# A helical minibinder against a GNAT acetyltransferase

The starting design was a three-helix minibinder of 93 residues that could not be placed on its target with any certainty. That target was an acetyltransferase (GNAT) domain-containing protein from Pseudomonadota.

Target sequence: MPDLHIVSMADAPRVAEAVAALLQELDPTGHRTATTLFPVVTETLSLQSVTGILATDEKGTAGLVMLNDCAAIYAGGRFGEITELWIRPDLRSQGLASRMLHKVREIGATRGWHRIEVGAPNRATWARTLAFYQREGFAEVGPRLRCLL

Starting binder sequence: SSPREILEFFREVLPEMKEAVEKIENGELENPREVLEQMERIVKRSEIVIDKVDFDTEEEKKIKKELEKILEEMKKYFKEFKKIYKKIKKRRR

The two are predicted to dock like this:
């Protein structure tokens, strides 16, 4: 059973590797590697509003959740946003993601978050991820739009 | 442990920086400005990691010394890449 801990700067390589794996699955044509992500990972981990949770086992990194501590009037004030969720493929559908979300809910309760948000994928290959969030009590609230700057 | 994992990670990064130097020397690099910027960020963030991580045990202090040696090599590859990049930029019309 993987152990959970809060990410520190010392975990930056593990975070970079996990995010690289996630992004490769989302866009197989991309060229983002742990090396290319390392600077942005260390920059992001330096932010007070960012929290990460790592799951580790005897094989190494088993999972990652990255969180923003946010504020919005429409959300009732303080809330949490999940920006990355990744489970090592051999551990999927075995309850690890649910365990990690339980940890997120505990953090949110301590911090007084009114809700937790996450961007839902729009491709059919992500239906399993959407179903997971729905089983965990997440409900659709509308599309998320992006404008690159 | 985290210090050993950081060391293993730095050891994987270093040959990639060496390869980048070889590619720019051979004219094989499509985006040399972007690579230069990325190498600069890697060096800067590697220094920050070494500074912020605790190296308490004797073994961990030895790891820190090795990390510092790798960082010096990273800086050398970055400087070499930058020198070649400046030569290529001068030859552009």
């Amino acid at each position: 059973m993987p152990d959970l801990h809060i990410v520190s700067m010392a975990d930056a390589p593990r975070v970079a590797e996990a995010v690289a794996a996630l992004l490769q699955e989302l866009d197989p044509t991309g060229h983002r590697t742990a090396t290319t992500l390392f600077p942005v990972v260390t920059e992001t981990l330096s932010l007070q509003s960012v929290t990460g949770i790592l799951a580790t086992d005897e094989k190494g990194t088993a999972g990652l959740v990255m969180l923003n501590d946010c504020a919005a009037i429409y959300a009732g004030g303080r809330f949490g946003e999940i920006t990355e969720l990744w489970i090592r493929p051999d551990l999927r559908s075995q309850g690890l993601a649910s365990r990690m979300l339980h940890k997120v809910r505990e953090i949110g309760a301590t911090r007084g978050w009114h809700r937790i948000e996450v961007g839902a994928p729009n491709r059919a290959t992500w239906a399993r991820t959407l179903a997971f969030y729905q089983r965990e009590g997440f409900a659709e609230v509308g599309p998320r739009l992006r404008c690159l700057l | 442990s985290s210090p050993r994992e950081i060391l293993e990670f730095f050891r994987e990064v270093l040959p990639e920086m060496k390869e980048a130097v070889e590619k720019i020397e051979n004219g094989e690099l499509e985006n040399p400005r972007e690579v230069l910027e990325q190498m600069e960020r890697i060096v800067k963030r590697s220094e920050i990691v070494i500074d912020k991580v605790d190296f308490d045990t004797e073994e961990e202090k030895k790891i820190k010394k090795e990390l510092e040696k790798i960082l010096e090599e990273m800086k050398k590859y970055f400087k070499e890449f930058k020198k070649i990049y400046k030569k290529i930029k001068k030859r552009r019309r």

All structures and binding changes here were computed, not observed in experiments. Each variant was built on the running best and compared with it. Replacements always refer to the binder, and target residues are labelled as such.

## Arg45Ala and Lys82Glu

With Arg45Ala and Lys82Glu, the binder was predicted to bind far more tightly. It now had a defined position, with Ala45 in helix 2 nestled against target Phe38, Pro39 and Thr42. Glu82 in helix 3 made no lasting contact. Removing a long, charged arginine plausibly let the helix approach this largely nonpolar patch, although neither replacement was tested alone. This variant became the running best.

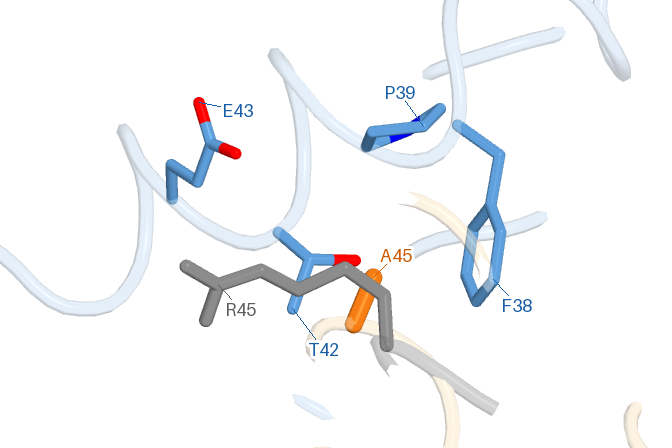
Arg45Ala with target Phe38, Pro39, Thr42 and Glu43; close-ups show the old side chain gray, the new one orange and target residues blue. These views use one predicted model apiece and draw its polar contacts as dashes; a bond that most other predictions lack is treated as absent in the text.

## Phe9Trp and Glu12Gln

Phe9Trp with Glu12Gln was predicted to bind more weakly. In helix 1, Phe9 had rested against target Pro13, Ala34, Thr35 and Phe38. The larger tryptophan traded Pro13 and Ala34 for Pro39, and both it and Gln12 hydrogen-bonded to target Thr35. These bonds apparently did not repay the shifted ring and the loss of binder Ser1's contacts with target Asp11 and Arg14. The pair was dropped.

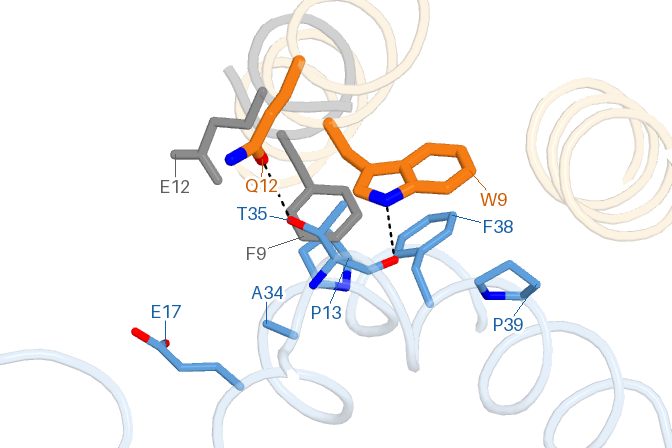
Phe9Trp and Glu12Gln with target Pro13, Ala34, Thr35 and Phe38.

## Glu12Lys and Glu47Gly

Predicted binding was essentially unchanged by Glu12Lys and Glu47Gly. Glu12 had only grazed target Thr35, and neither Lys12 nor either residue at binder position 47 held a steady contact, which may explain why even a charge reversal was tolerated. Neither replacement was kept.

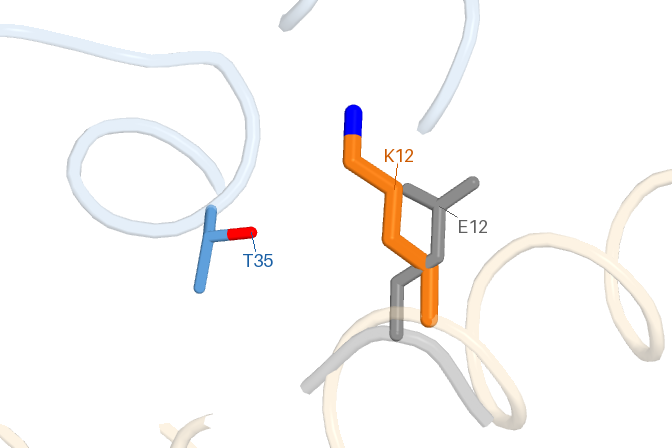
Glu12Lys with target Thr35.

## Glu5Ile, Pro15Gly, Ile42Val and Lys52Arg

The variant carrying Glu5Ile, Pro15Gly, Ile42Val and Lys52Arg was predicted to bind more tightly. Binder position 5 exchanged a salt bridge with target Arg14 for nonpolar contact with Pro13. Arg52 lay against target Met9, as lysine had, and added a hydrogen bond to Ser46. Val42 still met target Pro39, while Gly15 stayed off the interface.

Binder Ile6 and Val53 also gained contact with target Pro13 and Met9, respectively, though binder Ser1 lost its hydrogen bonds. Broader nonpolar contact and the Arg52 bond may both have helped. All four replacements entered the running best.

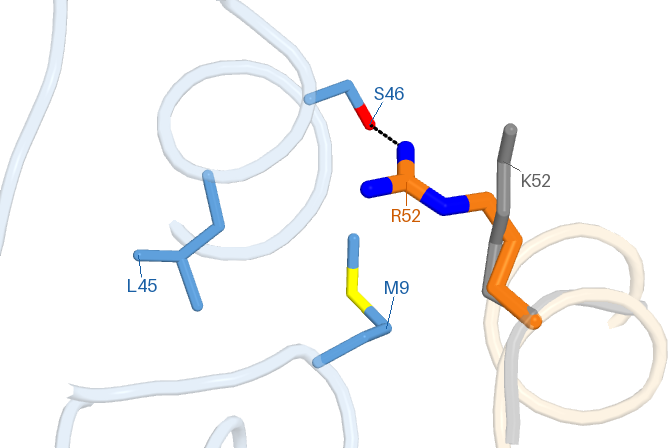
Lys52Arg with target Met9, Leu45 and Ser46.

## Glu12Lys and Gln38Leu

Tighter binding was predicted for Glu12Lys with Gln38Leu. Gln38 had hydrogen-bonded to the backbone of target Thr36, whereas leucine leaned against that residue, whose methyl group offers a nonpolar partner. Glu12 had by now settled against target Thr35, but Lys12 only brushed Glu17, Ala34 and Thr35. Its earlier neutral showing pointed toward leucine as the contributor, although that test had a different background. Both were carried forward as the running best.

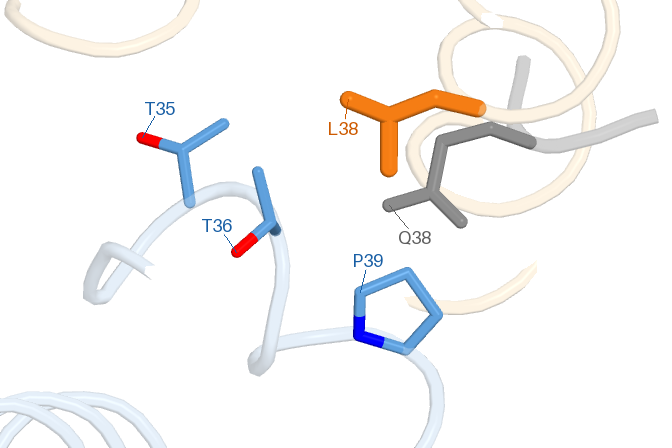
Gln38Leu with target Thr35, Thr36 and Pro39.

## Phe9Ala, Val13Ile, Arg41Pro and Arg52Phe

Together, Phe9Ala, Val13Ile, Arg41Pro and Arg52Phe were predicted to bind far more weakly. Ala9 reached target Pro13 but no longer Ala34 or Phe38, and Ile13 moved from target Thr35 to Phe38. Pro41 lost arginine's salt bridge to target Glu43, and proline can also distort a helix. Phe52 could not hydrogen-bond to target Ser46. Any of these could have contributed, and none was kept.

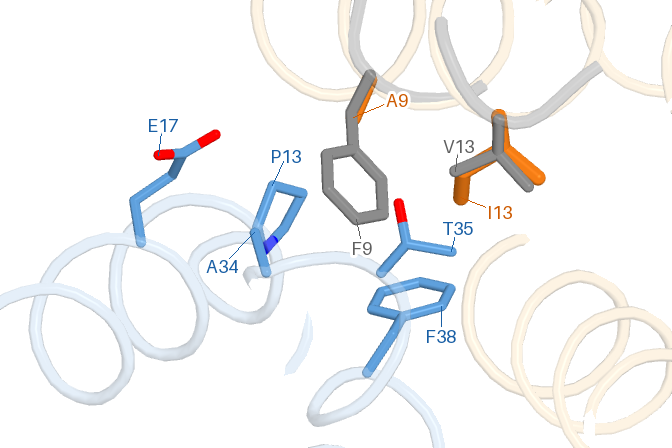
Phe9Ala and Val13Ile with target Pro13, Ala34, Thr35 and Phe38.

## Phe9Ser and Arg52Leu

Much weaker binding was predicted for Phe9Ser with Arg52Leu. Small, polar Ser9 retained only target Pro13, probably leaving the ring's space unfilled. Leu52 stayed against target Met9 but gave up the bond to Ser46. The running best stood.

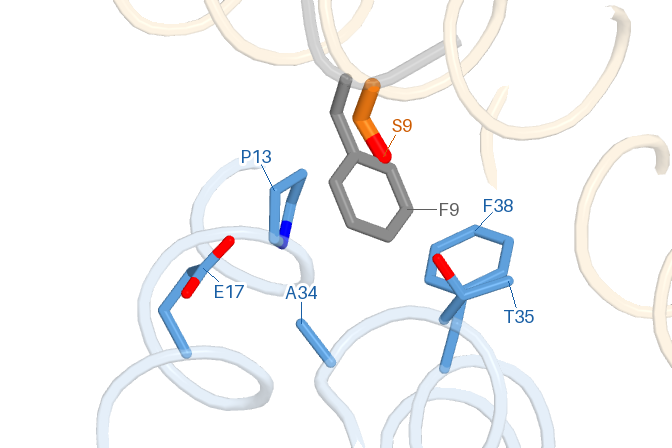
Phe9Ser with target Pro13, Ala34 and Phe38.

## Phe9Tyr and Arg41Phe

Phe9Tyr and Arg41Phe were predicted to weaken binding greatly. Tyrosine preserved the ring's contacts and added hydrogen bonds to the backbone of target Ala34 and Thr35. Phe41 remained on target Pro39 without the salt bridge to Glu43. The contacts did not readily explain so large a loss, though burying a hydroxyl costs it its bonds to water. The variant was set aside.

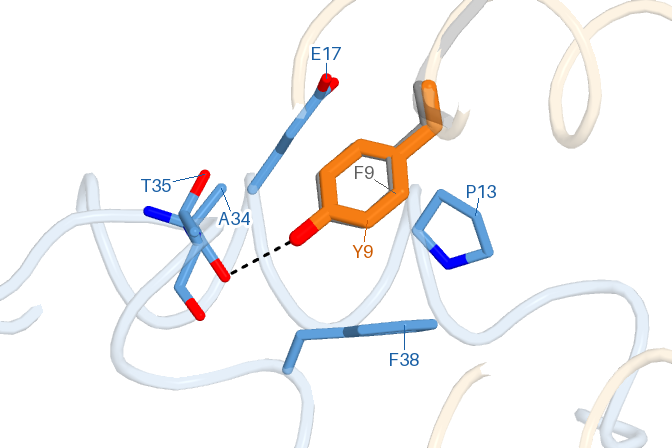
Phe9Tyr with target Pro13, Ala34, Thr35 and Phe38.

## Phe9Tyr and Glu16Ile

Paired with Glu16Ile, Phe9Tyr was again predicted to bind far more weakly. This time tyrosine lost target Phe38 and formed no hydrogen bonds, while Ile16 touched target Thr35 without glutamate's hydrogen bond. Two large losses with different partners suggested that tyrosine itself suited the site poorly. Neither replacement was retained.

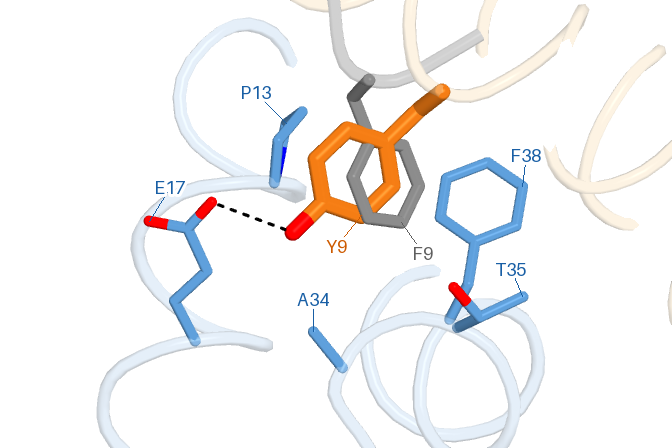
Phe9Tyr with target Pro13, Glu17, Ala34, Thr35 and Phe38.

## Arg41Ala and Ile48Val

Arg41Ala with Ile48Val left predicted binding about the same. Ala41 still met target Pro39, Val48 still met target Met9, and binder Lys12 gained a hydrogen bond to target Thr35. The salt bridge to target Glu43 therefore seemed dispensable, making its loss an unlikely sole cause of the earlier declines. The running best was unchanged.

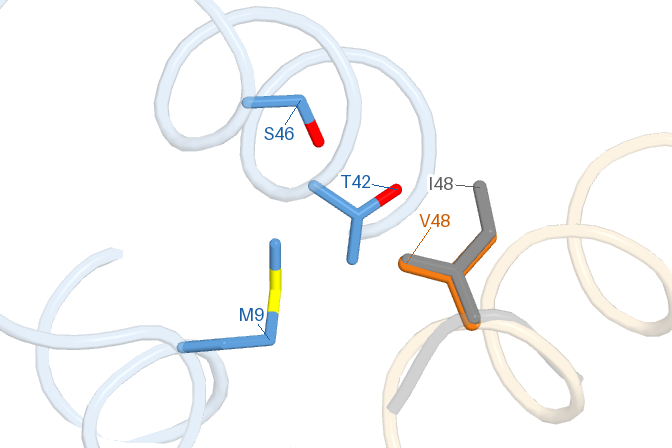
Ile48Val with target Met9, Thr42 and Ser46.

## Leu38Glu, Ala45Asp, Ser46Arg and Val49Ile

The combination of Leu38Glu, Ala45Asp, Ser46Arg and Val49Ile was predicted to bind much more weakly. The binder could no longer be placed reliably, so only the old contacts offered clues. Leu38 had met target Thr36, while Ala45, Val49 and, marginally, Ser46 had surrounded target Phe38. Three new charges and extra bulk probably suited this close, nonpolar fit badly. The set was discarded.

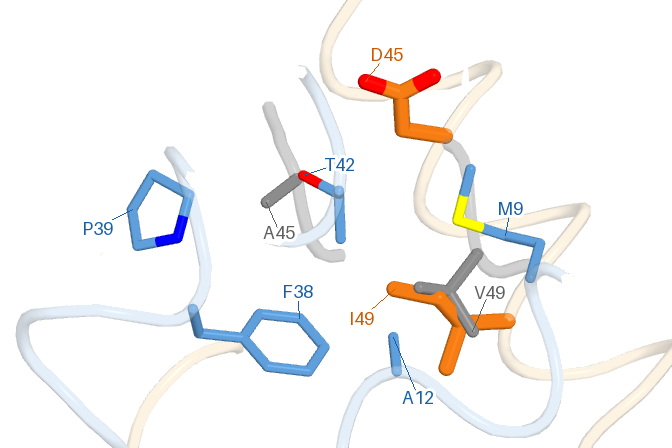
Val49Ile and Ala45Asp with target Met9, Phe38, Pro39 and Thr42.

## Lys12Arg and Glu80Lys

Lys12Arg and Glu80Lys made little difference to predicted binding. Arginine turned lysine's glancing contact with target Glu17 into a salt bridge, and binder position 80 remained off the interface. Salt bridges at an interface's edge often add little, because water competes for both charges. The pair was not adopted.

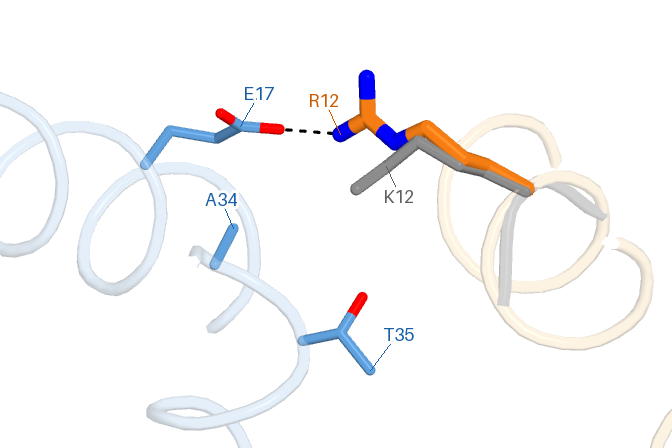
Lys12Arg with target Glu17, Ala34 and Thr35.

## Phe9Glu, Phe10Glu, Leu38Asn and Val49Phe

Far weaker binding was predicted with Phe9Glu, Phe10Glu, Leu38Asn and Val49Phe. No dependable placement remained. Acids had replaced two rings near target Phe38, a polar amide had replaced the leucine on target Thr36, and a large ring had replaced the valine against target Met9 and Phe38. Lost nonpolar contact and crowding were both plausible causes, and all four were rejected.

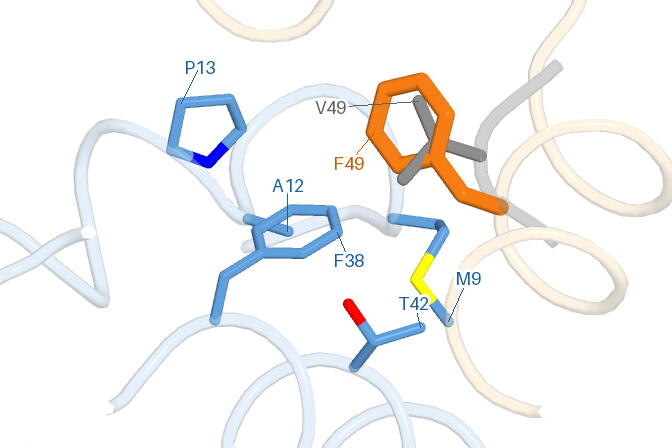
Val49Phe with target Met9, Pro13, Phe38 and Thr42.

## Glu16Gln and Val42Gln

The variant with Glu16Gln and Val42Gln was predicted to bind about as tightly as the running best. Gln16 preserved the hydrogen bond to target Thr35, which evidently needed no charge. Gln42 stayed against target Pro39 and added a bond to the Thr35 backbone, without apparent benefit. Neither was carried forward.

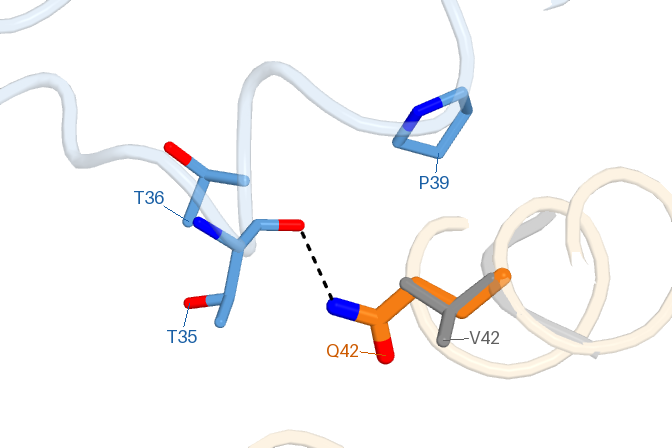
Val42Gln with target Thr35, Thr36 and Pro39.

## Ser2Ala and Ile70Val

Predicted binding held steady with Ser2Ala and Ile70Val. Ser2 had skimmed target Ala10 and Asp11, and alanine skimmed only Ala10. Binder position 70, in helix 3, had no lasting target contact either way. These mild, peripheral replacements were not kept.

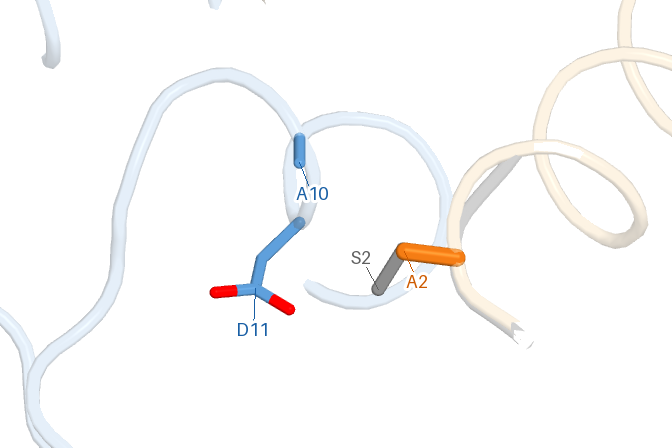
Ser2Ala with target Ala10 and Asp11.

## Ile5Val, Phe9Met, Phe10Leu and Ile48Val

Ile5Val, Phe9Met, Phe10Leu and Ile48Val were together predicted to bind more weakly. Binder Met9 kept phenylalanine's partners and added target Thr35. Val5 gained target Pro13, Leu10 sat more fully against target Phe38, and Val48 gained target Thr42. The contacts thus did not explain the decline, though flexible methionine may fill the site less well than a rigid ring. The running best remained.

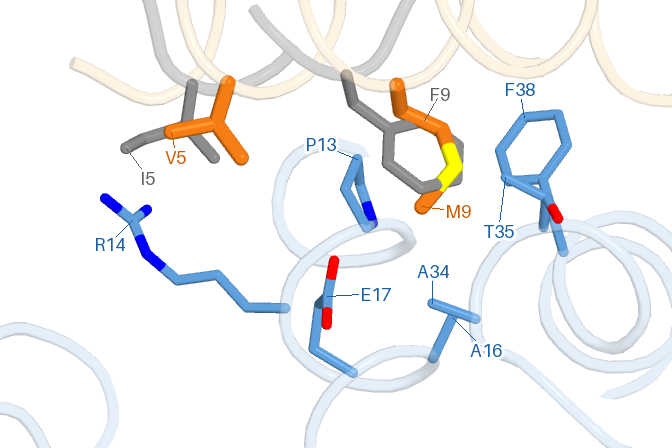
Phe9Met and Ile5Val with target Pro13, Arg14, Ala34, Thr35 and Phe38.

## Lys12Arg and Ile48Val

No appreciable change in binding was predicted for Lys12Arg with Ile48Val. Arg12 again formed a salt bridge with target Glu17, and Val48 preserved isoleucine's contact with target Met9. Both positions appeared tolerant of conservative replacements, and the pair was left out.

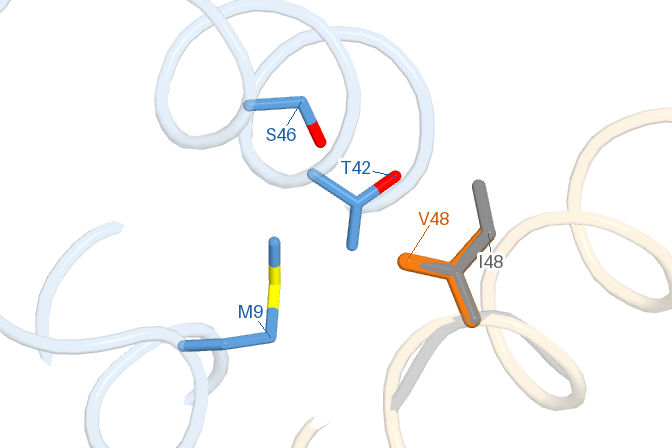
Ile48Val with target Met9, Thr42 and Ser46.

## Val42Phe and Arg52Met

Val42Phe with Arg52Met was predicted to bind more weakly. Phe42 extended from target Pro39 to Thr35 and Phe38, but binder Ile48 lost target Met9. Met52 kept that partner while forfeiting the bond to target Ser46. The missing bond or a shift caused by the bulky ring may have outweighed the added contact. The variant was dropped.

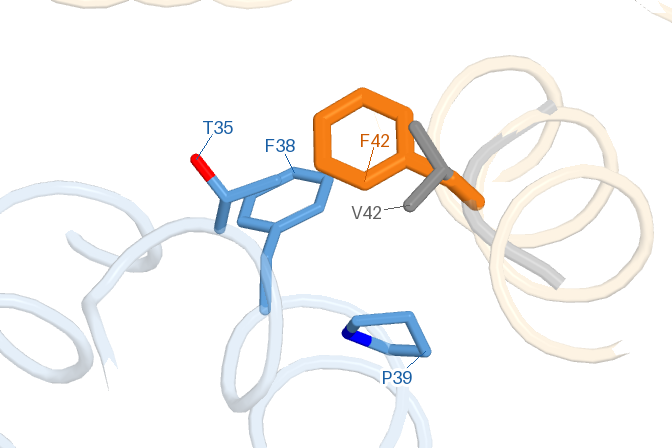
Val42Phe with target Thr35, Phe38 and Pro39.

## The final design and what the target favored

The overall best carried Glu5Ile, Glu12Lys, Pro15Gly, Gln38Leu, Ile42Val, Arg45Ala, Lys52Arg and Lys82Glu. It was predicted to bind far more tightly than the start, through a confidently modelled interface on helices 1 and 2.

Final binder sequence: SSPRIILEFFRKVLGEMKEAVEKIENGELENPREVLELMERVVKASEIVIDRVDFDTEEEKKIKKELEKILEEMKKYFKEFEKIYKKIKKRRR

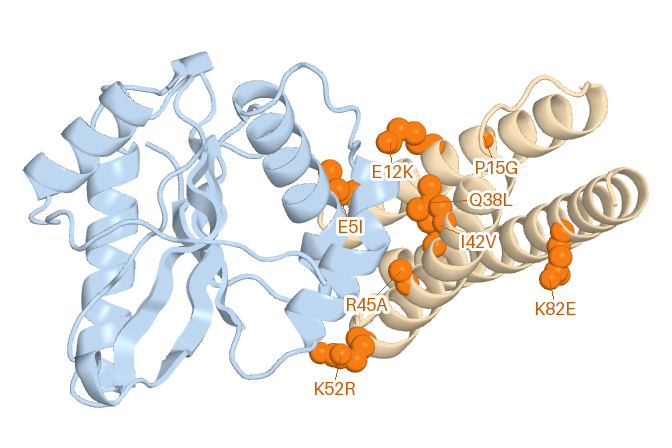
The final complex, with the target pale blue, the binder pale orange and side chains that differ from the start as orange spheres.

The predictions favored a close, mostly nonpolar fit over the target's helices. At its center, binder Phe9 covered target Pro13, Ala34 and Phe38, while small Ala45 sat against Phe38, Pro39 and Thr42. Every variant that replaced Phe9 was predicted to bind more weakly, although each carried other replacements too.

Around this center, they favored aliphatic binder side chains: Ile5 and Ile6 over target Ala10, Pro13 and Arg14; Val13 and Leu38 at target Thr35 and Thr36; Val42 at target Pro39; and Ile48, Val49 and Val53 around target Met9. The polar contacts that seemed worth preserving were hydrogen bonds from binder Arg52 to target Ser46, and from glutamate or glutamine at binder position 16 to target Thr35. Salt bridges to target Glu17 and Glu43 appeared optional.

With replacements always tested in groups, the cautions remained inferences. The predictions argued against anything but phenylalanine at binder position 9, charge at 45, polar residues at 38, added bulk at 49, and nonpolar residues at 52.